# Mutating a minibinder against a Rubrivivax Hpt domain protein

The target was an Hpt domain protein from Rubrivivax.

Target sequence: MLDDTALARLRELDPDGSLGVVGRVLETFRMALGRDLDRLKQARDAGDLKTVGEVAHKVKSSSASVGALELSALCADVERRVRVGDTADIAPRVQALLAEAQRAQLAVAAALGT

Starting binder: SKKEKKKKILEKLKKFLRKLGKPEVEVELFIWLVLSGMPKEQLISIIIKYLGGLSEEEKEELRKLLKEAYKEVEEEEEEEEEEEEEEE

Modelled complex:
């Protein structure tokens, strides 16, 4: 789920919550993740490994910022495998990434109260 | 155009933050804070504290970019108000 330390760092930017920083970050992440996962699925289906790696890199960074650490780790593994050409097993790795991303979407929705 | 100037200065700010090694979500957060209308001096202080470890040159560049970004946001809002009045 979402790491409390990552969320605490975001709250330091807005200690009384009056600026809505946590909510803005989580909403930004939610919308961007939805688009990135669609792009990842399309790249996977097209065999476009370059785009798979690029999307994995992007999701790795954004998921780390919101504390979705398991998703970030799976993204890092996919990115690394594409970078070094270790891609025989990439499809099940992308599938595991997509499954964890769905869990991250639910965690973000719960944190936003939706 | 004014929208083009706004895009250019925001891209300069994004590029600067990426050069510091910040993830895209944090880059987008700071752009959002500029666009949200947070007081400029408050935002500068918060970003410098959050980023930590900036050199004096990096702090000065950040202040410059934020001042430029705020100027463009304020000018865009004024022009939109003037255009609405002229249409009436």
């Amino acid at each position: 789920m979402l790491d409390d330390t990552a969320l605490a760092r975001l709250r330091e930017l807005d200690p009384d919550g009056s600026l809505g920083v946590v909510g803005r970050v989580l909403e930004t992440f939610r919308m961007a993740l939805g688009r990135d996962l669609d792009r990842l699925k399309q790249a996977r289906d097209a065999g476009d490994l370059k785009t798979v790696g690029e999307v994995a890199h992007k999701v790795k960074s954004s998921s780390a910022s919101v504390g979705a650490l398991e998703l970030s780790a799976l993204c890092a593994d996919v990115e690394r495998r594409v970078r070094v050409g270790d891609t025989a097993d990439i499809a099940p790795r992308v599938q595991a990434l997509l499954a964890e991303a769905q869990r991250a979407q639910l965690a973000v929705a719960a944190a936003l109260g939706t | 155009s004014k929208k083009e100037k706004k895009k250019k200065i925001l891209e300069k700010l994004k590029k600067f933050l990426r050069k510091l090694g910040k993830p895209e979500v944090e880059v987008e957060l700071f752009i959002w804070l500029v666009l949200s209308g947070m007081p400029k001096e408050q935002l500068i202080s918060i970003i410098i504290k959050y980023l930590g470890g900036l050199s004096e040159e990096e702090k000065e560049e950040l202040r410059k970019l934020l001042k430029e970004a705020y100027k463009e946001v304020e000018e865009e809002e004024e022009e939109e108000e003037e255009e609405e009045e002229e249409e009436e």

All structures and binding effects here were computed, not measured, so however plausible, they remain predictions.

## Trial 1: p.Ile46Ser and p.Tyr50His

Both mutations fell in helix 3 of the starting binder, which could not be placed reliably on the target. Scored against that design, the variant was predicted to bind worse. It had no dependable placement either, so contacts could not explain the decline. The start remained the working design.

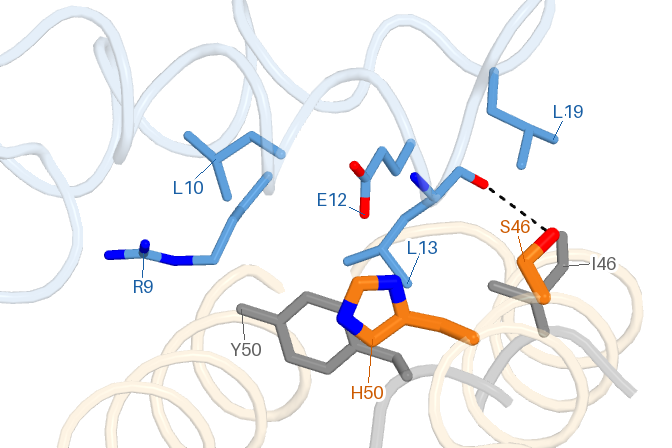
The binder's p.Ile46Ser and p.Tyr50His (old side chains gray, new orange), with target Arg9, Leu13 and Leu19 (blue). These views use one predicted model apiece and draw its polar contacts as dashes; the discussion ignores those that don't recur across predictions.

## Trial 2: p.Leu29Ala and p.Trp32Met

Two helix 2 side chains, neither with established contacts, were made smaller. What followed was a large gain in predicted binding, and the variant became the working design.

Binder Met32 nestled against target Val25, Thr28, Phe29 and Ser62, while binder Ala29 grazed target Leu10, Val25 and Ser65. Removing bulk may have let helix 2 settle against the target's helices, though neither mutation was tested alone.

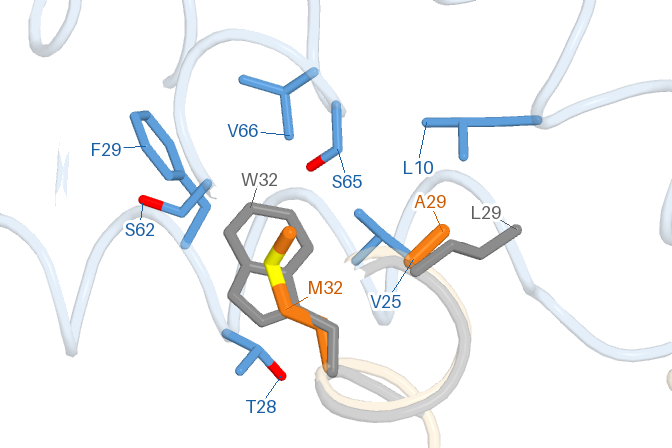
The binder's p.Leu29Ala and p.Trp32Met near target Leu10, Val25 and Phe29, with the old binder overlaid on the new pose.

## Trial 3: p.Val25Ala and p.Glu76Ala

Binder Val25, in helix 2, had rested on target Ala64; Glu76, in helix 4, had no lasting contact. The two alanines seemed to leave predicted affinity higher, and both were kept. Binder Ala25 now lay against target Ser65. A smaller side chain may have fitted more easily there, but the helix 4 change could also have contributed.

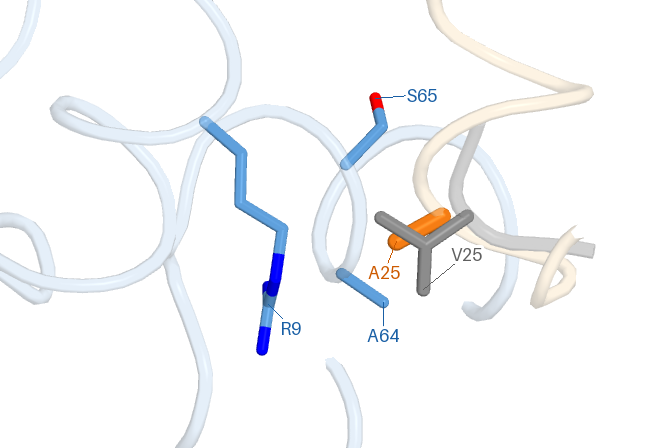
The binder's p.Val25Ala with target Arg9, Ala64 and Ser65.

## Trial 4: p.Glu28Arg, p.Leu33Asn and p.Ile46Ala

In binder helix 2, Glu28 had touched target Ser61, and Leu33 had covered target Val21, Arg24 and Val25. In helix 3, binder Ile46 had met target Leu13 and Leu19. Against the working design, modelled binding was judged far worse. The rejected variant had no trustworthy placement, plausibly because asparagine and alanine stripped hydrophobic surface from the interface, although the charge reversal may also have mattered.

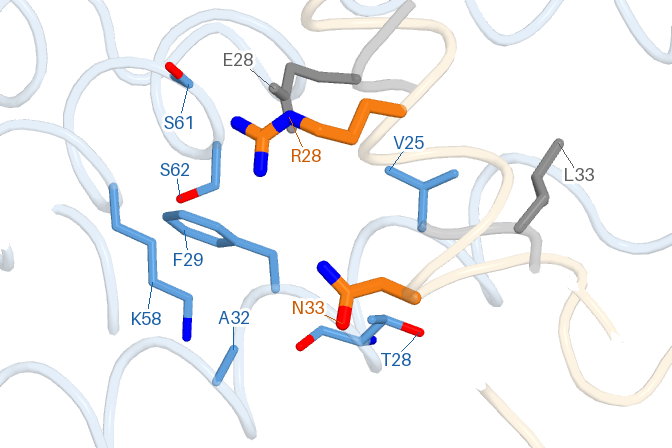
The binder's p.Leu33Asn and p.Glu28Arg, overlaid on the earlier pose, with target Val25, Lys58 and Ser61.

## Trial 5: p.Ala29Glu, p.Leu35Asn and p.Ser36Asp

Along binder helix 2, Ala29 had brushed target Leu10, Val25 and Ser65, Leu35 had leaned on target Thr28, and Ser36 had hydrogen-bonded to target Arg24. Changing all three brought a steep fall in predicted binding, and none was kept. No clear binding arrangement survived. A charged glutamate probably suited the tight, partly greasy space poorly, but its effect was not isolated.

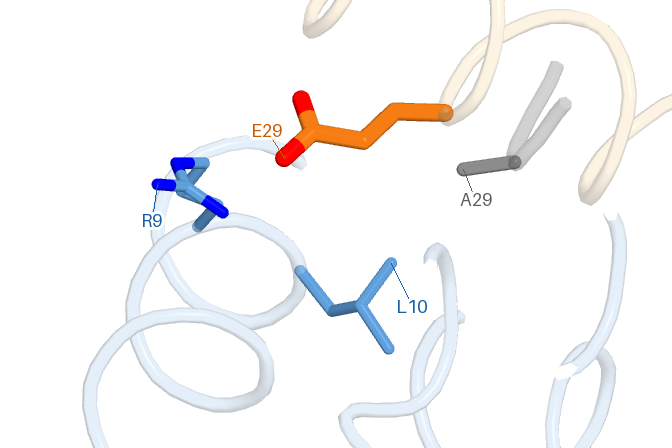
The binder's p.Ala29Glu, overlaid on the earlier pose, with target Arg9 and Leu10.

## Trial 6: p.Pro39Tyr and p.Tyr50Asn

Binder Pro39, in a loop, had just reached target Arg24, and binder Tyr50 had rested on target Leu13. The mutations appeared to leave computed affinity much lower and were dropped. The binder's position became uncertain. Losing proline may have loosened the loop, while losing the aromatic ring may have uncovered the target's leucine.

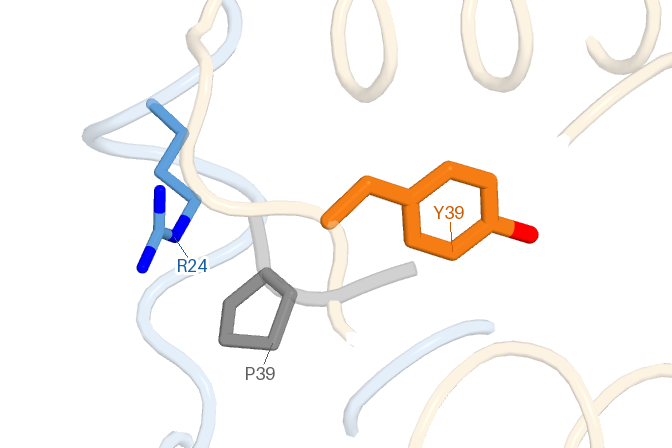
The binder's p.Pro39Tyr, overlaid on the earlier pose, with target Arg24.

## Trial 7: p.Met32Leu and p.Ile44Met

Binder Met32 had spanned target Val25, Thr28, Phe29 and Ser62; Ile44, in helix 3, had no regular partner. Predicted binding was judged about equal to that of the working design, which stayed.

Binder Leu32 reached only target Val25. Binder Leu35 also left target Thr28, and binder Ser36 lost its hydrogen bond to target Arg24. Leucine perhaps preserved the hydrophobic contact that mattered most.

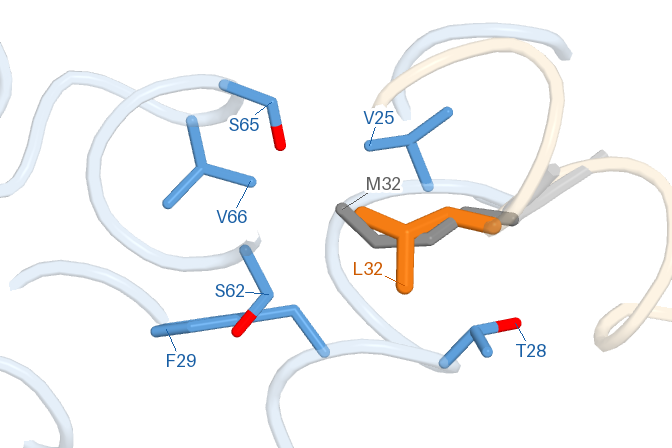
The binder's p.Met32Leu with target Val25, Thr28, Phe29 and Ser62.

## Trial 8: p.Glu28Arg and p.Pro39Asn

Binder Glu28 had lain against target Ser61, and binder Pro39 had skimmed target Arg24. Replacing them severely impaired predicted binding, so both stayed as they were.

Binder Arg28 touched target Ser61 and Ser65, Asn39 held no contact, and binder Met38 picked up target Leu19. These contacts did not explain the loss; the reversed charge or a floppier loop might.

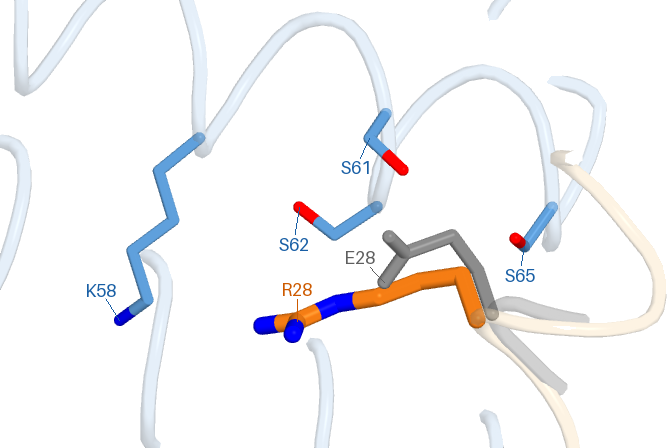
The binder's p.Glu28Arg with target Lys58, Ser61 and Ser65.

## Trial 9: p.Met38Leu, p.Ser45Asn and p.Leu62Ile

The binder's loop residue Met38 had pressed on target Arg24, while its Ser45 (helix 3) and Leu62 (helix 4) lacked consistent contacts. Modelled affinity seemed to come out higher, and all three mutations were carried forward.

Binder Leu38 stayed on target Arg24, whose hydrogen bond with binder Ser36 now involved the backbone. The less flexible leucine may have steadied this corner, though the credit could not be divided.

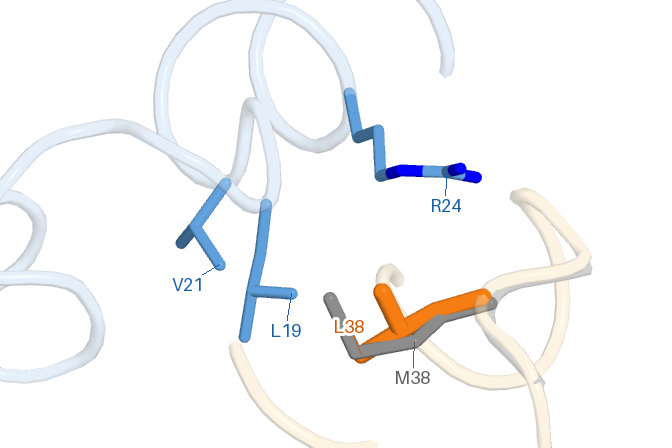
The binder's p.Met38Leu with target Leu19, Val21 and Arg24.

## Trial 10: p.Glu24Ser, p.Ser36His and p.Leu38Ile

Binder Glu24, in helix 2, had lightly touched target Ser61, while binder Ser36 and Leu38 had engaged target Arg24. Compared with the working design, the variant was predicted to bind far worse and was set aside. It could not be positioned reliably. A bulky histidine or a differently branched isoleucine may have crowded the target's arginine.

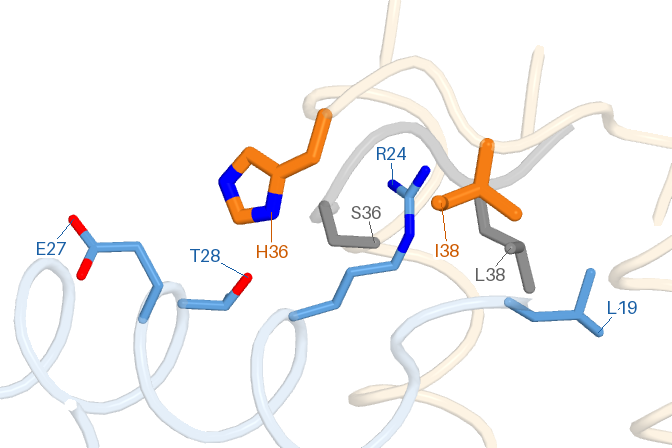
The binder's p.Ser36His and p.Leu38Ile, overlaid on the earlier pose, with target Leu19, Arg24 and Thr28.

## Trial 11: p.Lys14Arg, p.Ala25Val and p.Leu38Met

Binder Lys14, in helix 1, had no stable contact; Ala25 by now touched target Ala64 and Ser65, and Leu38 touched target Arg24. The mutations had essentially no net effect on predicted binding and were not adopted.

Binder Val25 met target Arg9 and Ala64 and formed a backbone hydrogen bond with target Ser65. Binder Met38 stayed on target Arg24, but binder Ser36 lost its backbone bond there. Gains and losses may have cancelled.

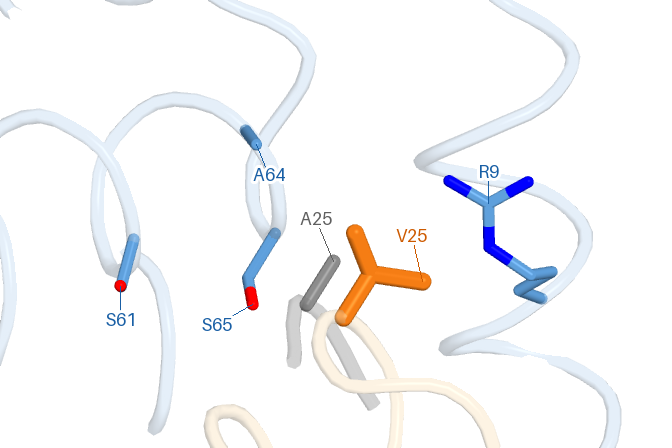
The binder's p.Ala25Val with target Arg9, Ala64 and Ser65.

## Trial 12: p.Glu28Leu, p.Phe30Leu and p.Met32Ser

In binder helix 2, Glu28 had contacted target Ser61, Phe30 target Leu13, and Met32 the patch around target Val25. Expected affinity appeared far lower, and the variant was discarded. No convincing complex emerged. Small, polar serine probably could not cover the patch as methionine or leucine had, though the other mutations may have shared the blame.

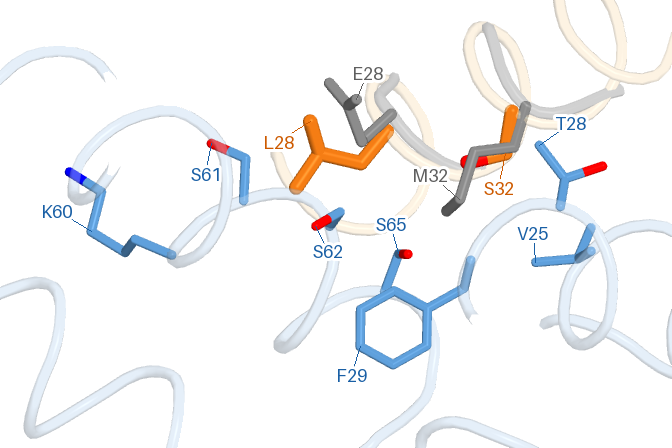
The binder's p.Met32Ser and p.Glu28Leu, overlaid on the earlier pose, with target Val25, Phe29 and Ser61.

## Trial 13: p.Glu28Asp and p.Phe30Lys

Binder Glu28 and Phe30 had sat against target Ser61 and Leu13, respectively. Computed binding was judged far weaker than that of the working design, which was retained. The new contacts could not be read with confidence. Lysine was likely a poor partner for the target's leucine, and aspartate, though still acidic, has less reach and favors helices less than glutamate.

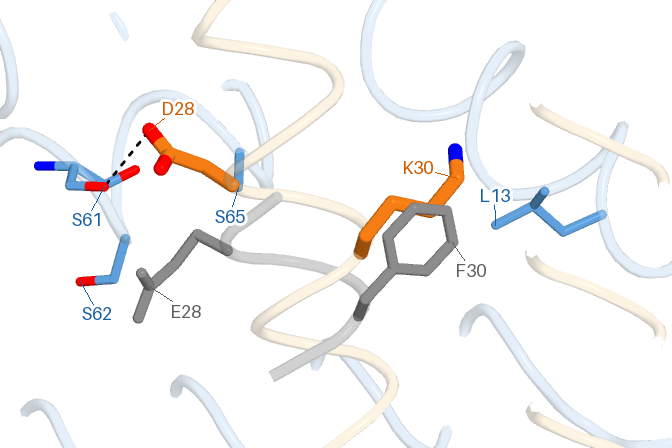
The binder's p.Glu28Asp and p.Phe30Lys with target Leu13, Ser61 and Ser65.

## Trial 14: p.Lys22Ile, p.Glu74Lys and p.Glu88Gln

The binder was changed at loop residues Lys22 and Glu88 and at Glu74 in helix 4, none in sustained contact with the target. Stronger predicted binding followed, making this the working design.

The new residues also stayed off the target. However, binder Ala25 traded packing against target Ser65 for a backbone hydrogen bond, binder Ala29 gained a similar bond to that serine, and binder Ser36 added a hydrogen bond to target Arg24. An indirect adjustment of helix 2 seemed plausible, though its cause was unclear.

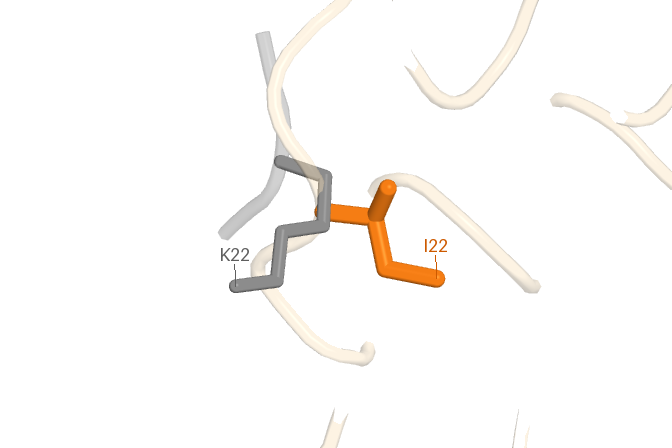
The binder's p.Lys22Ile, with no target residue near enough to draw.

## Trial 15: p.Lys12Arg and p.Glu82Ala

Neither binder Lys12 (helix 1) nor Glu82 (helix 4) had held on to the target. The mutations seemed to leave predicted affinity about where it was and were not kept. Their side chains found no lasting partners either, consistent with positions outside the interface.

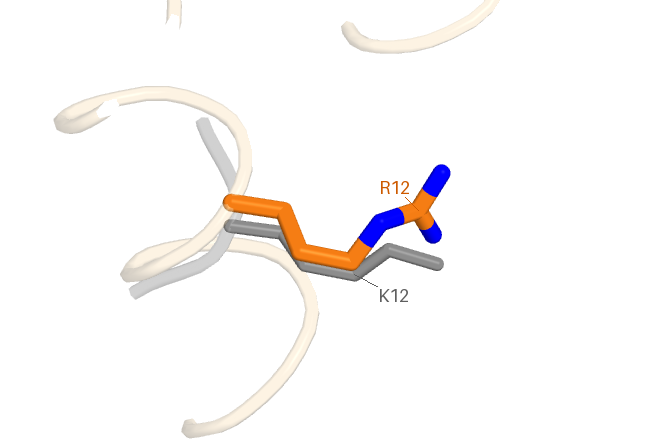
The binder's p.Lys12Arg, with no target residue within drawing range.

## Trial 16: p.Glu26Gln, p.Leu35Pro and p.Ser36Asp

In binder helix 2, Glu26 had formed a salt bridge with target Arg9, Leu35 had touched target Thr28, and Ser36 had hydrogen-bonded to target Arg24. Against the working design, predicted binding was judged far worse, and the mutations were dropped.

Binder Gln26 merely rested on target Arg9, while Pro35 and Asp36 disengaged. Binder Ala29 lost its bond to target Ser65, and binder Leu33 and Gln42 slipped off target Arg24 and Leu19, respectively. Proline may have distorted the helix, compounding the loss of polar contacts.

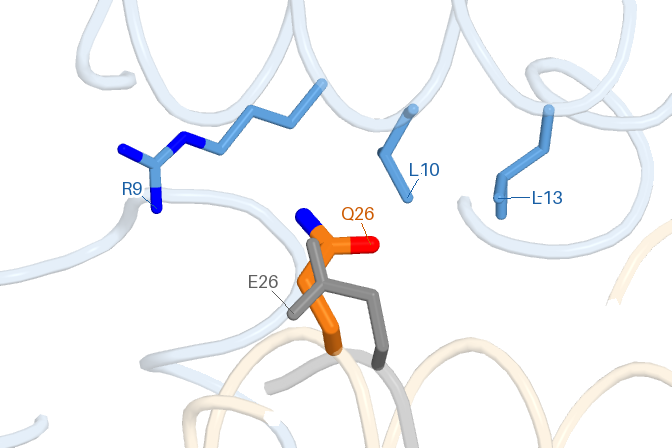
The binder's p.Glu26Gln with target Arg9, Leu10 and Leu13.

## The final design and what the target wants

The best design came from trial 14 and also carried the mutations of trials 2, 3 and 9. It had a confidently modelled interface and was predicted to bind far better than the start.

Final binder: SKKEKKKKILEKLKKFLRKLGIPEAEVEAFIMLVLSGLPKEQLINIIIKYLGGLSEEEKEEIRKLLKEAYKEVKEAEEEEEEEEEEEQ

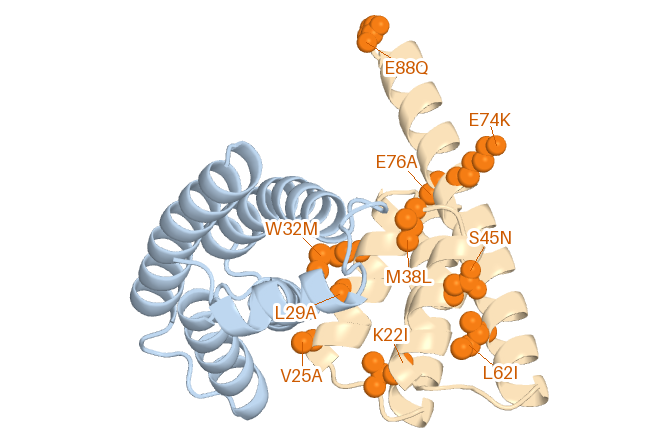
The final complex, with the target pale blue, the binder pale orange and side chains differing from the start as orange spheres.

The predictions favored an interface built on binder helix 2, with a small residue at 29 and a medium hydrophobic one, methionine or leucine, at 32 over target Val25. Binder Leu33 and Leu35 extended that surface, and either alanine or valine could serve at 25. Binder Phe30, with Gln42, Ile46 and Tyr50 from helix 3, covered the patch formed by target Leu13 and Leu19.

At the edges, the favored design paired binder Glu26 with target Arg9, binder Glu28 with target Ser61, and a small, polar Ser36 and hydrophobic residue 38 with target Arg24. Binder Ala25 and Ala29 made backbone hydrogen bonds to target Ser65.

The predictions disfavored variants that made the binder's hydrophobic contacts polar, put bulk or charge at 29 or 36, replaced Glu28 or Pro39, or introduced proline into helix 2. Because every trial combined mutations, these warnings apply more firmly to the combinations than to any single change.